Scientist: The target is the beta-like region of a Methanospirillum DNA polymerase: MNRDQEGFSSDEKVIFNVIYSYASQIQEKYGEKIKRVILFGSWARGEGNSGSDVDLLVITSKLPIKSKIDIIGTACSFFTKTNVYLSIKVFSEDEFEQERDFSFIKTVIMEGKQIA

The starting antibody Fv, numbered sequentially along each chain, is: VH: EVQLQESGPSLVKPSQTLSLTCSVTGDSVSSKSWSWIRKFPGNKLEYMGYIDREGDAYYHPSLKSRISITRDTSKNQYYLQLNSVTTEDTATYYCARYGLSYWGQGTSVTVSS VL: DIVLTQSPATLSVTPGDSVSLSCRASQSVSKNIHWYQQKSHESPRLLIKYAFFRLSGIPSRFSGSGSGTDFTLSINSVETEDFGMYFCQQSSSDPRTFGGGTKLEIK

Colleague: All the structures and binding outcomes here are predictions, with no measurements behind them.

Scientist: I'd welcome your opinion on whether heavy Y50W/Y98F pushes affinity up or down.

Colleague: Far down, in the prediction. Heavy Tyr50 normally hydrogen-bonds to the backbone of target Glu32, and heavy Tyr98 lies against target Gln27 and Gly31. The mutant cannot be placed reliably, so crowding by tryptophan and the missing hydroxyls are only possible causes.

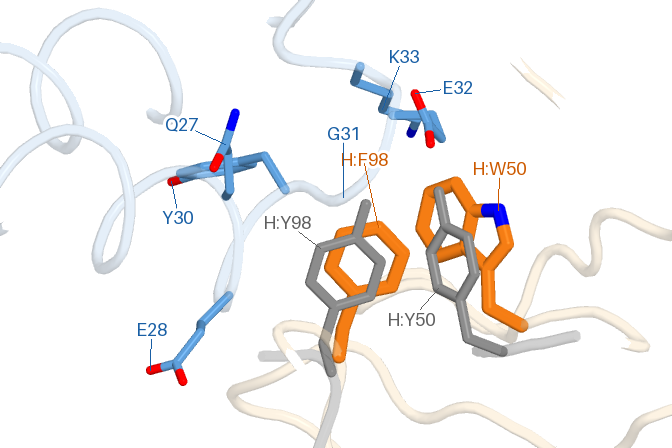
Heavy Y50W/Y98F near target Gln27, Gly31 and Glu32, with old side chains gray, new ones orange and target residues blue. Here and below, any dashes link polar atoms that lie close in one sampled model; the description keeps to bonds found in a majority of the models.

Scientist: Does heavy R53F with light F53I lose affinity?

Colleague: No, it gains predicted affinity and becomes the current lead. Heavy Phe53 gives up a salt bridge to target Asp70 but still touches Lys29 and Tyr30, without putting a positive charge beside the lysine. Light Ile53 keeps target Asn17 and Tyr20 while leaving Phe16. Less repulsion may help, though either mutation could be responsible.

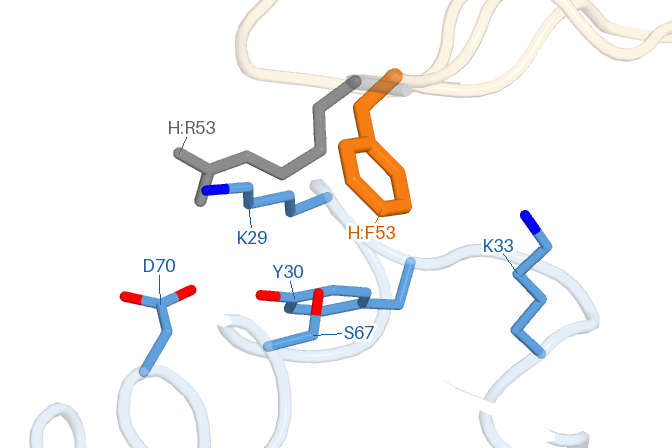
Heavy R53F beside target Lys29, Tyr30 and Asp70.

Scientist: Does heavy Y58H/Y98E improve complementarity at the interface?

Colleague: No, modelled binding is far worse, with no dependable pose. Heavy Tyr58 only grazes target Lys33, whereas heavy Tyr98 covers target Gln27, Glu28 and Gly31. Replacing that ring with an acid near Glu28 plausibly trades packing for repulsion.

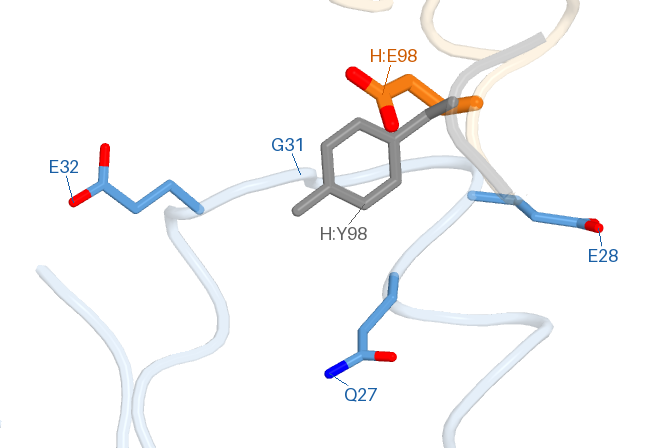
Heavy Y98E among target Gln27, Glu28, Gly31 and Glu32.

Scientist: Which way does heavy F53Q with light Y50F push affinity?

Colleague: Down, as computed. Heavy Gln53 makes a backbone hydrogen bond with target Lys29 but loses Tyr30. Light Phe50 still meets target Tyr20, yet lacks the hydroxyl that bonded to Gln27. Either loss could matter.

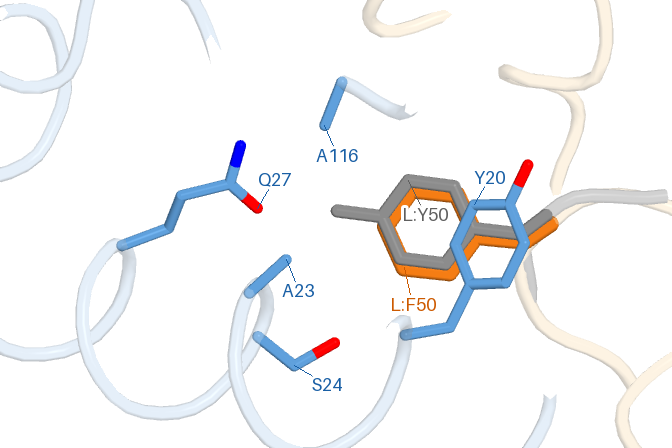
Light Y50F beside target Tyr20 and Gln27.

Scientist: Does the heavy S33N/G99A design lose affinity?

Colleague: Yes, a large loss is predicted, and no trustworthy complex emerges. In the current lead, heavy Ser33 hydrogen-bonds to the backbone of target Glu28 and Lys29, while the heavy Gly99 backbone bonds to that same glutamate. Either replacement might disturb this close approach.

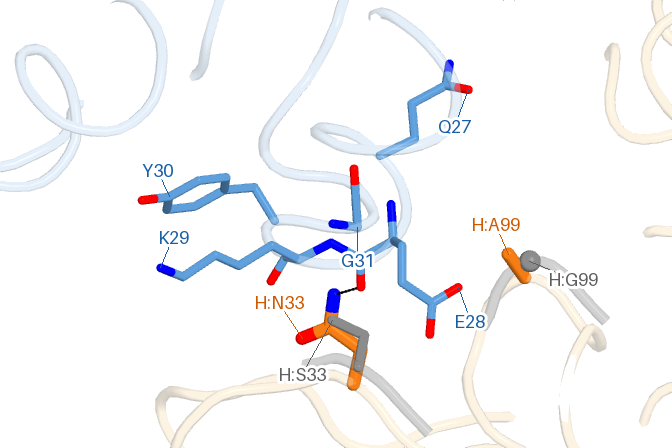
Heavy S33N/G99A around target Glu28 and Lys29.

Scientist: Does heavy K32R/S33N make a better fit?

Colleague: No, predicted binding falls steeply, again without a reliable pose. Heavy Lys32 ordinarily rests against target Glu28. Both this design and the previous one carry heavy S33N, which suggests that asparagine fits poorly where serine meets the target backbone, though neither isolates it.

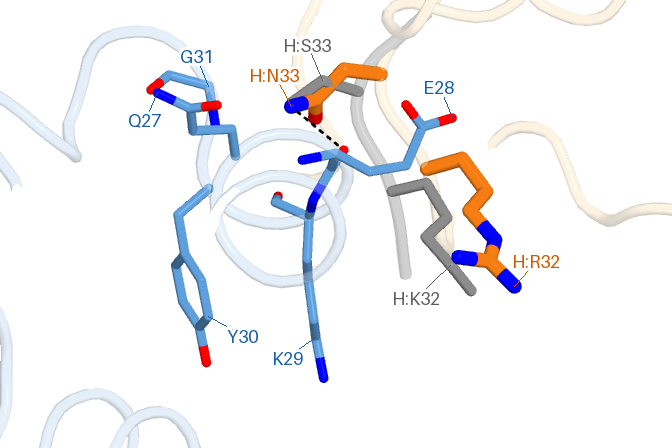
Heavy K32R/S33N near target Glu28, Lys29 and Tyr30.

Scientist: Would heavy G99T with light K31R move affinity up or down?

Colleague: Up, by prediction, so both join the current lead. Heavy Thr99 keeps the backbone bond to target Glu28, adds a side-chain hydrogen bond to it, and touches Gln27. Light Arg31 settles against target Phe8, which lysine only brushed. A hydroxyl suits a carboxylate, and arginine's flat end suits a ring, so both may contribute.

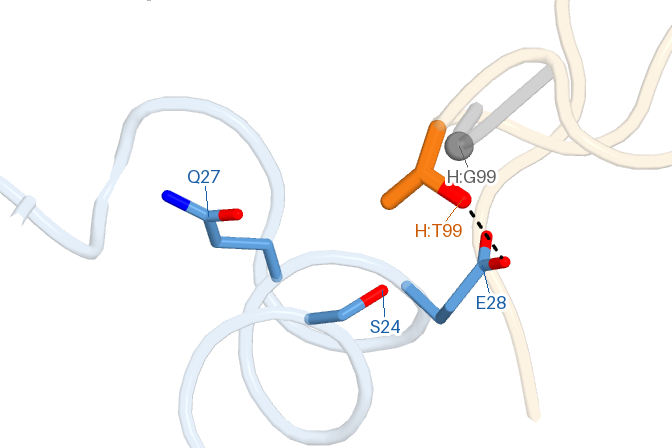
Heavy G99T beside target Ser24, Gln27 and Glu28.

Scientist: Is affinity lost with heavy R97L and light I53V?

Colleague: Yes, computed affinity drops. Heavy Leu97 still touches target Glu28 but cannot form arginine's salt bridge, and neighbouring heavy Tyr98 loses its hold on that glutamate too. The shorter light Val53 retains target Tyr20 but no longer reaches Asn17.

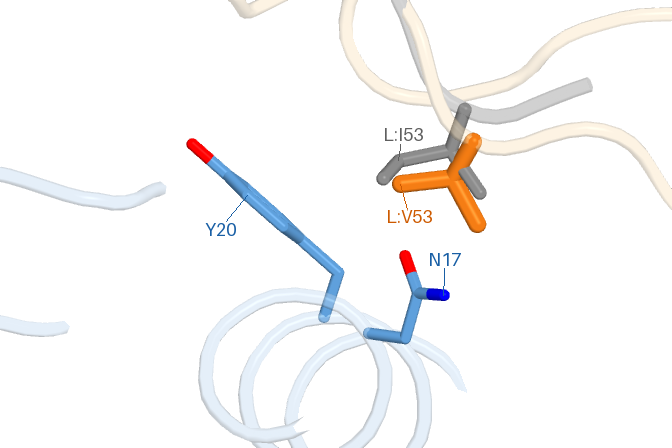
Light I53V next to target Asn17 and Tyr20.

Scientist: Does heavy E54V/Y98E improve complementarity?

Colleague: No, binding is expected to be far worse, and the pose is uncertain. Heavy Glu54's salt bridge to target Lys33 is removed, along with the heavy Tyr98 ring. A second collapse involving heavy Y98E hints that an acid is unwelcome near target Glu28 and Glu32.

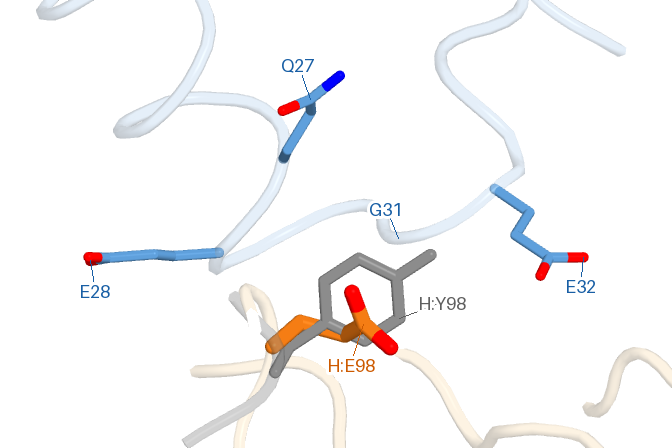
Heavy Y98E with target Gln27, Glu28, Gly31 and Glu32.

Scientist: What is your view of light S92L/R96K: affinity up or down?

Colleague: Up in the model, making this the current lead. Neither old residue has a steady contact at this stage. Light Leu92 now reaches target Ala116, a natural nonpolar pairing, and light Lys96 forms a salt bridge with target Glu32. Nearby, light Asn32 gains a hydrogen bond to the backbone of target Ile115. The credit cannot be divided.

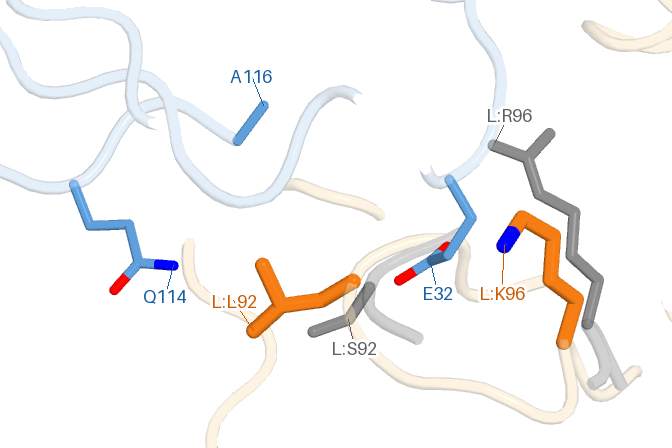
Light S92L/R96K near target Glu32, Gln114 and Ala116.

Scientist: Does heavy T99I with light F52D cost affinity?

Colleague: Yes, the predicted cost is large. Heavy Ile99 lacks threonine's hydroxyl for bonding to target Glu28. Light Asp52 gains a salt bridge with target Lys13 but abandons phenylalanine's packing against Phe8 and Tyr20. The new charge pair apparently cannot make up for those losses.

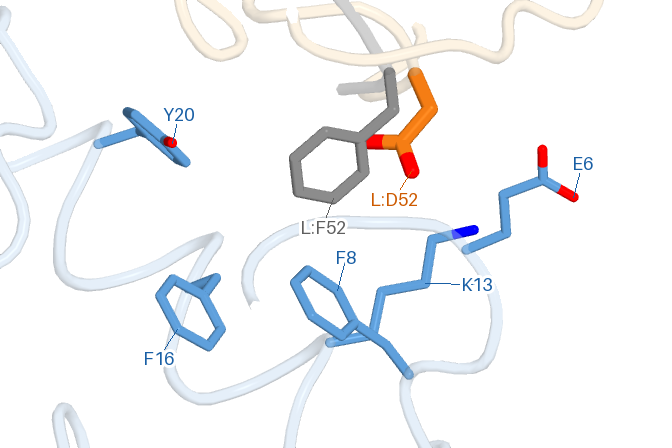
Light F52D among target Phe8, Lys13 and Tyr20.

Scientist: Is the interface better matched with heavy T99N and light F52L?

Colleague: No, modelled binding worsens. Heavy Asn99 preserves threonine's bonds to target Glu28, although heavy Tyr98 loses its backbone bond there. Light Leu52 holds target Phe8 but misses Tyr20, suggesting that spanning both takes a broad ring.

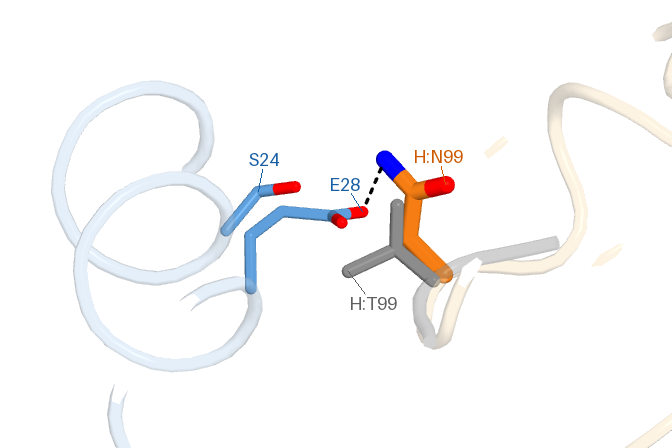
Heavy T99N beside target Ser24 and Glu28.

Scientist: Does heavy K32R with light R31Y raise or lower affinity?

Colleague: It lowers predicted affinity. Heavy Arg32 touches target Glu28 much as lysine does. Light Tyr31 keeps target Phe8 but loses Tyr20 and the salt bridge that arginine now makes with Glu6. The missing charge seems the likelier cause.

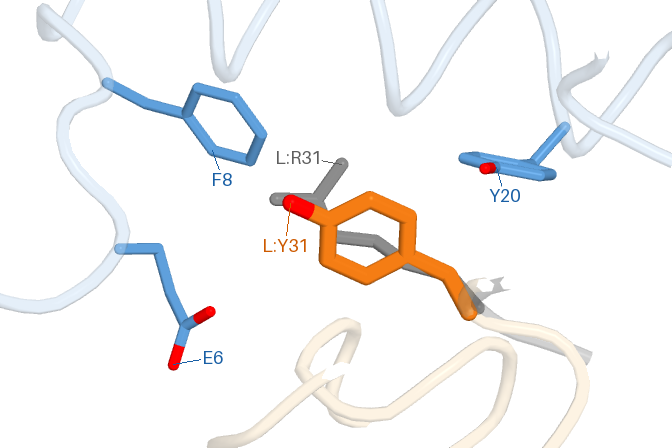
Light R31Y near target Glu6, Phe8 and Tyr20.

Scientist: Does heavy F53L with light D94E lose affinity?

Colleague: No, computed affinity is about the same, and the current lead stays. Heavy Leu53 covers target Lys29 and Tyr30 as phenylalanine does, so a ring seems optional here. Light Glu94, like aspartate, touches target Glu32 and leaves two negative charges close together.

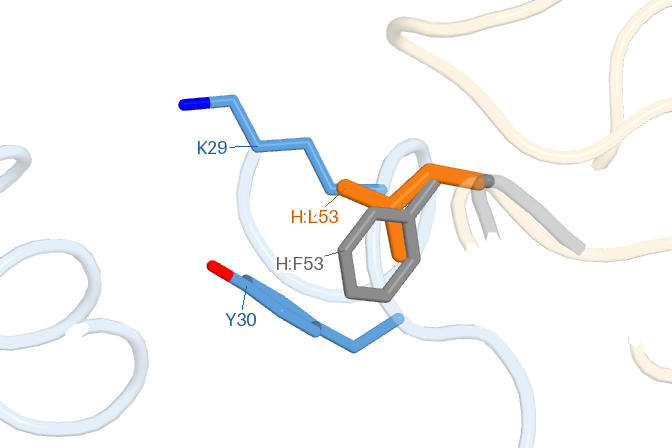
Heavy F53L beside target Lys29 and Tyr30.

Scientist: Does heavy K32R with light I53T improve the fit?

Colleague: No, predicted binding weakens. Heavy Arg32 again keeps its contact with target Glu28. Light Thr53 exchanges packing against target Asn17 and Tyr20 for a hydrogen bond to Asn17, probably a poor trade. Light Arg31 and Gly66 also let go of target Glu6.

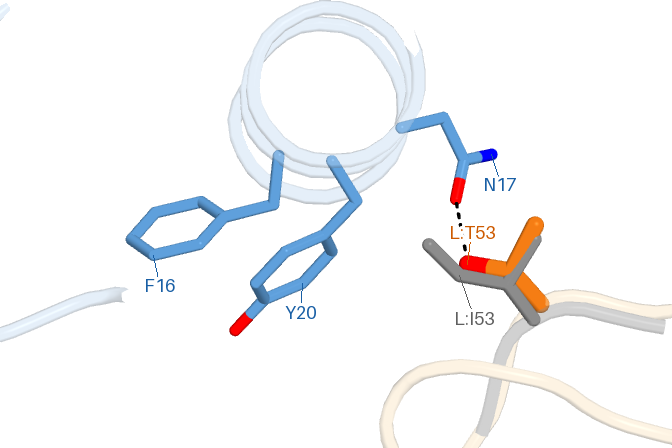
Light I53T near target Phe16, Asn17 and Tyr20.

Scientist: In which direction does light F52A/I53V take affinity?

Colleague: Downward, in the prediction. Light Ala52 loses target Phe8 and Tyr20 and merely skims Glu6, while light Val53 loses target Asn17. Trimming both side chains presumably leaves too little nonpolar surface to cover this patch.

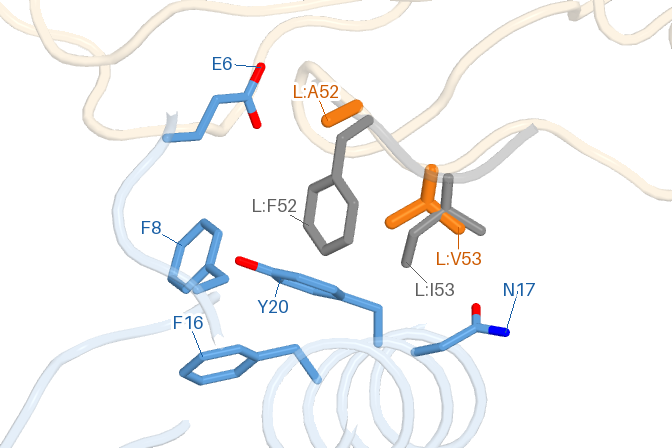
Light F52A/I53V with target Glu6, Phe8, Asn17 and Tyr20.

Scientist: Does the light S30L/K49S design give up affinity?

Colleague: No, it gains modelled affinity and becomes the current lead. Light Leu30 lies against target Gln114, replacing serine's hydrogen bond to that residue's backbone. In the framework, light Lys49 only grazes target Ser21 and Ser24, and serine there makes no lasting contact. Added packing may help, but these contacts do not fully explain the gain.

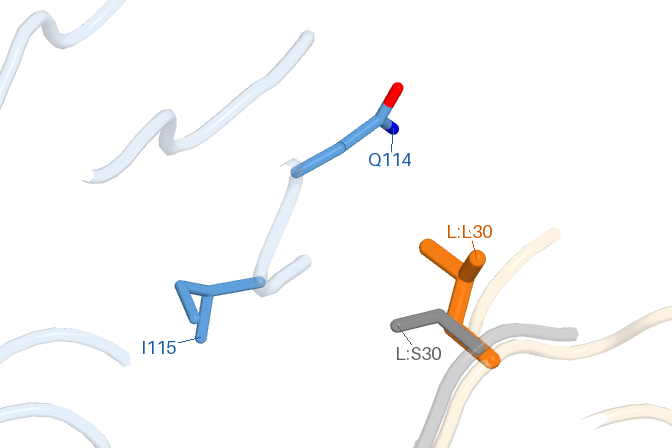
Light S30L beside target Gln114 and Ile115.

Scientist: Does heavy S33E/Y98V improve complementarity?

Colleague: No, computed binding worsens. Heavy Glu33 bonds to the backbone of target Glu32 instead of Glu28 and Lys29. Heavy Val98 scarcely reaches the target, losing tyrosine's packing and hydrogen bonds, and heavy Tyr50 loses contacts too, which suggests the loops have shifted.

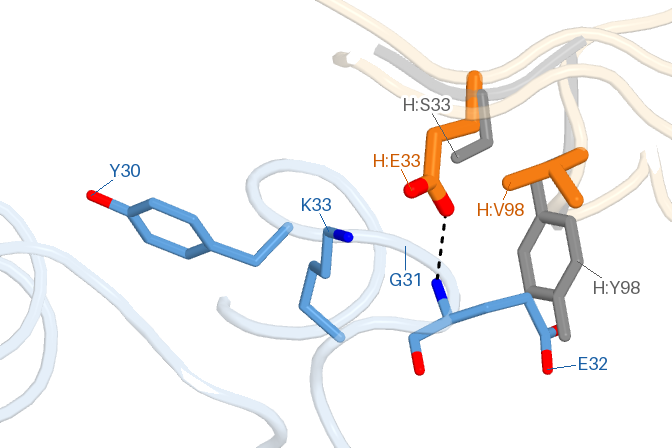
Heavy S33E/Y98V near target Gly31 and Glu32, with the old binder laid onto the new pose.

Scientist: Which design is best overall?

Colleague: The one carrying heavy R53F/G99T and light S30L/K31R/K49S/F53I/S92L/R96K. It is predicted to bind far better than the start, with a confidently modelled interface: VH: EVQLQESGPSLVKPSQTLSLTCSVTGDSVSSKSWSWIRKFPGNKLEYMGYIDFEGDAYYHPSLKSRISITRDTSKNQYYLQLNSVTTEDTATYYCARYTLSYWGQGTSVTVSS VL: DIVLTQSPATLSVTPGDSVSLSCRASQSVLRNIHWYQQKSHESPRLLISYAFIRLSGIPSRFSGSGSGTDFTLSINSVETEDFGMYFCQQSLSDPKTFGGGTKLEIK

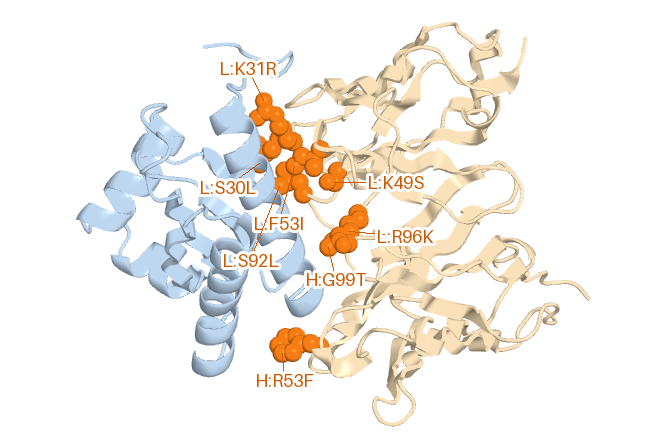
The whole final complex, with the target pale blue, the binder pale orange and side chains that differ from the start as orange spheres.

Scientist: What does this target want from a binder?

Colleague: The mutations come in pairs, so individual preferences are inferred. Along target Gln27 to Lys33, the predictions favor matched charges: heavy Arg97 for target Glu28, light Lys96 for target Glu32, and heavy Asp52, Glu54 and Asp56 for target Lys33. Around these, the heavy chain does best with small Ser33, hydroxyl-bearing Thr99, tyrosines at 50 and 98, and phenylalanine or leucine at 53.

Over target Phe8, Asn17 and Tyr20, they favor ample packing from light Tyr50, Phe52 and Ile53, with light Arg31 also reaching target Glu6. Light Leu30 and Leu92 extend the interface onto the target strand from Gln114 to Ala116.

They argue against enlarging heavy Ser33, making heavy Tyr98 acidic or small, removing the charge from heavy Arg97 or light Arg31, and replacing light Phe52 or Ile53 with smaller or polar residues, even when that offers a new hydrogen bond or salt bridge.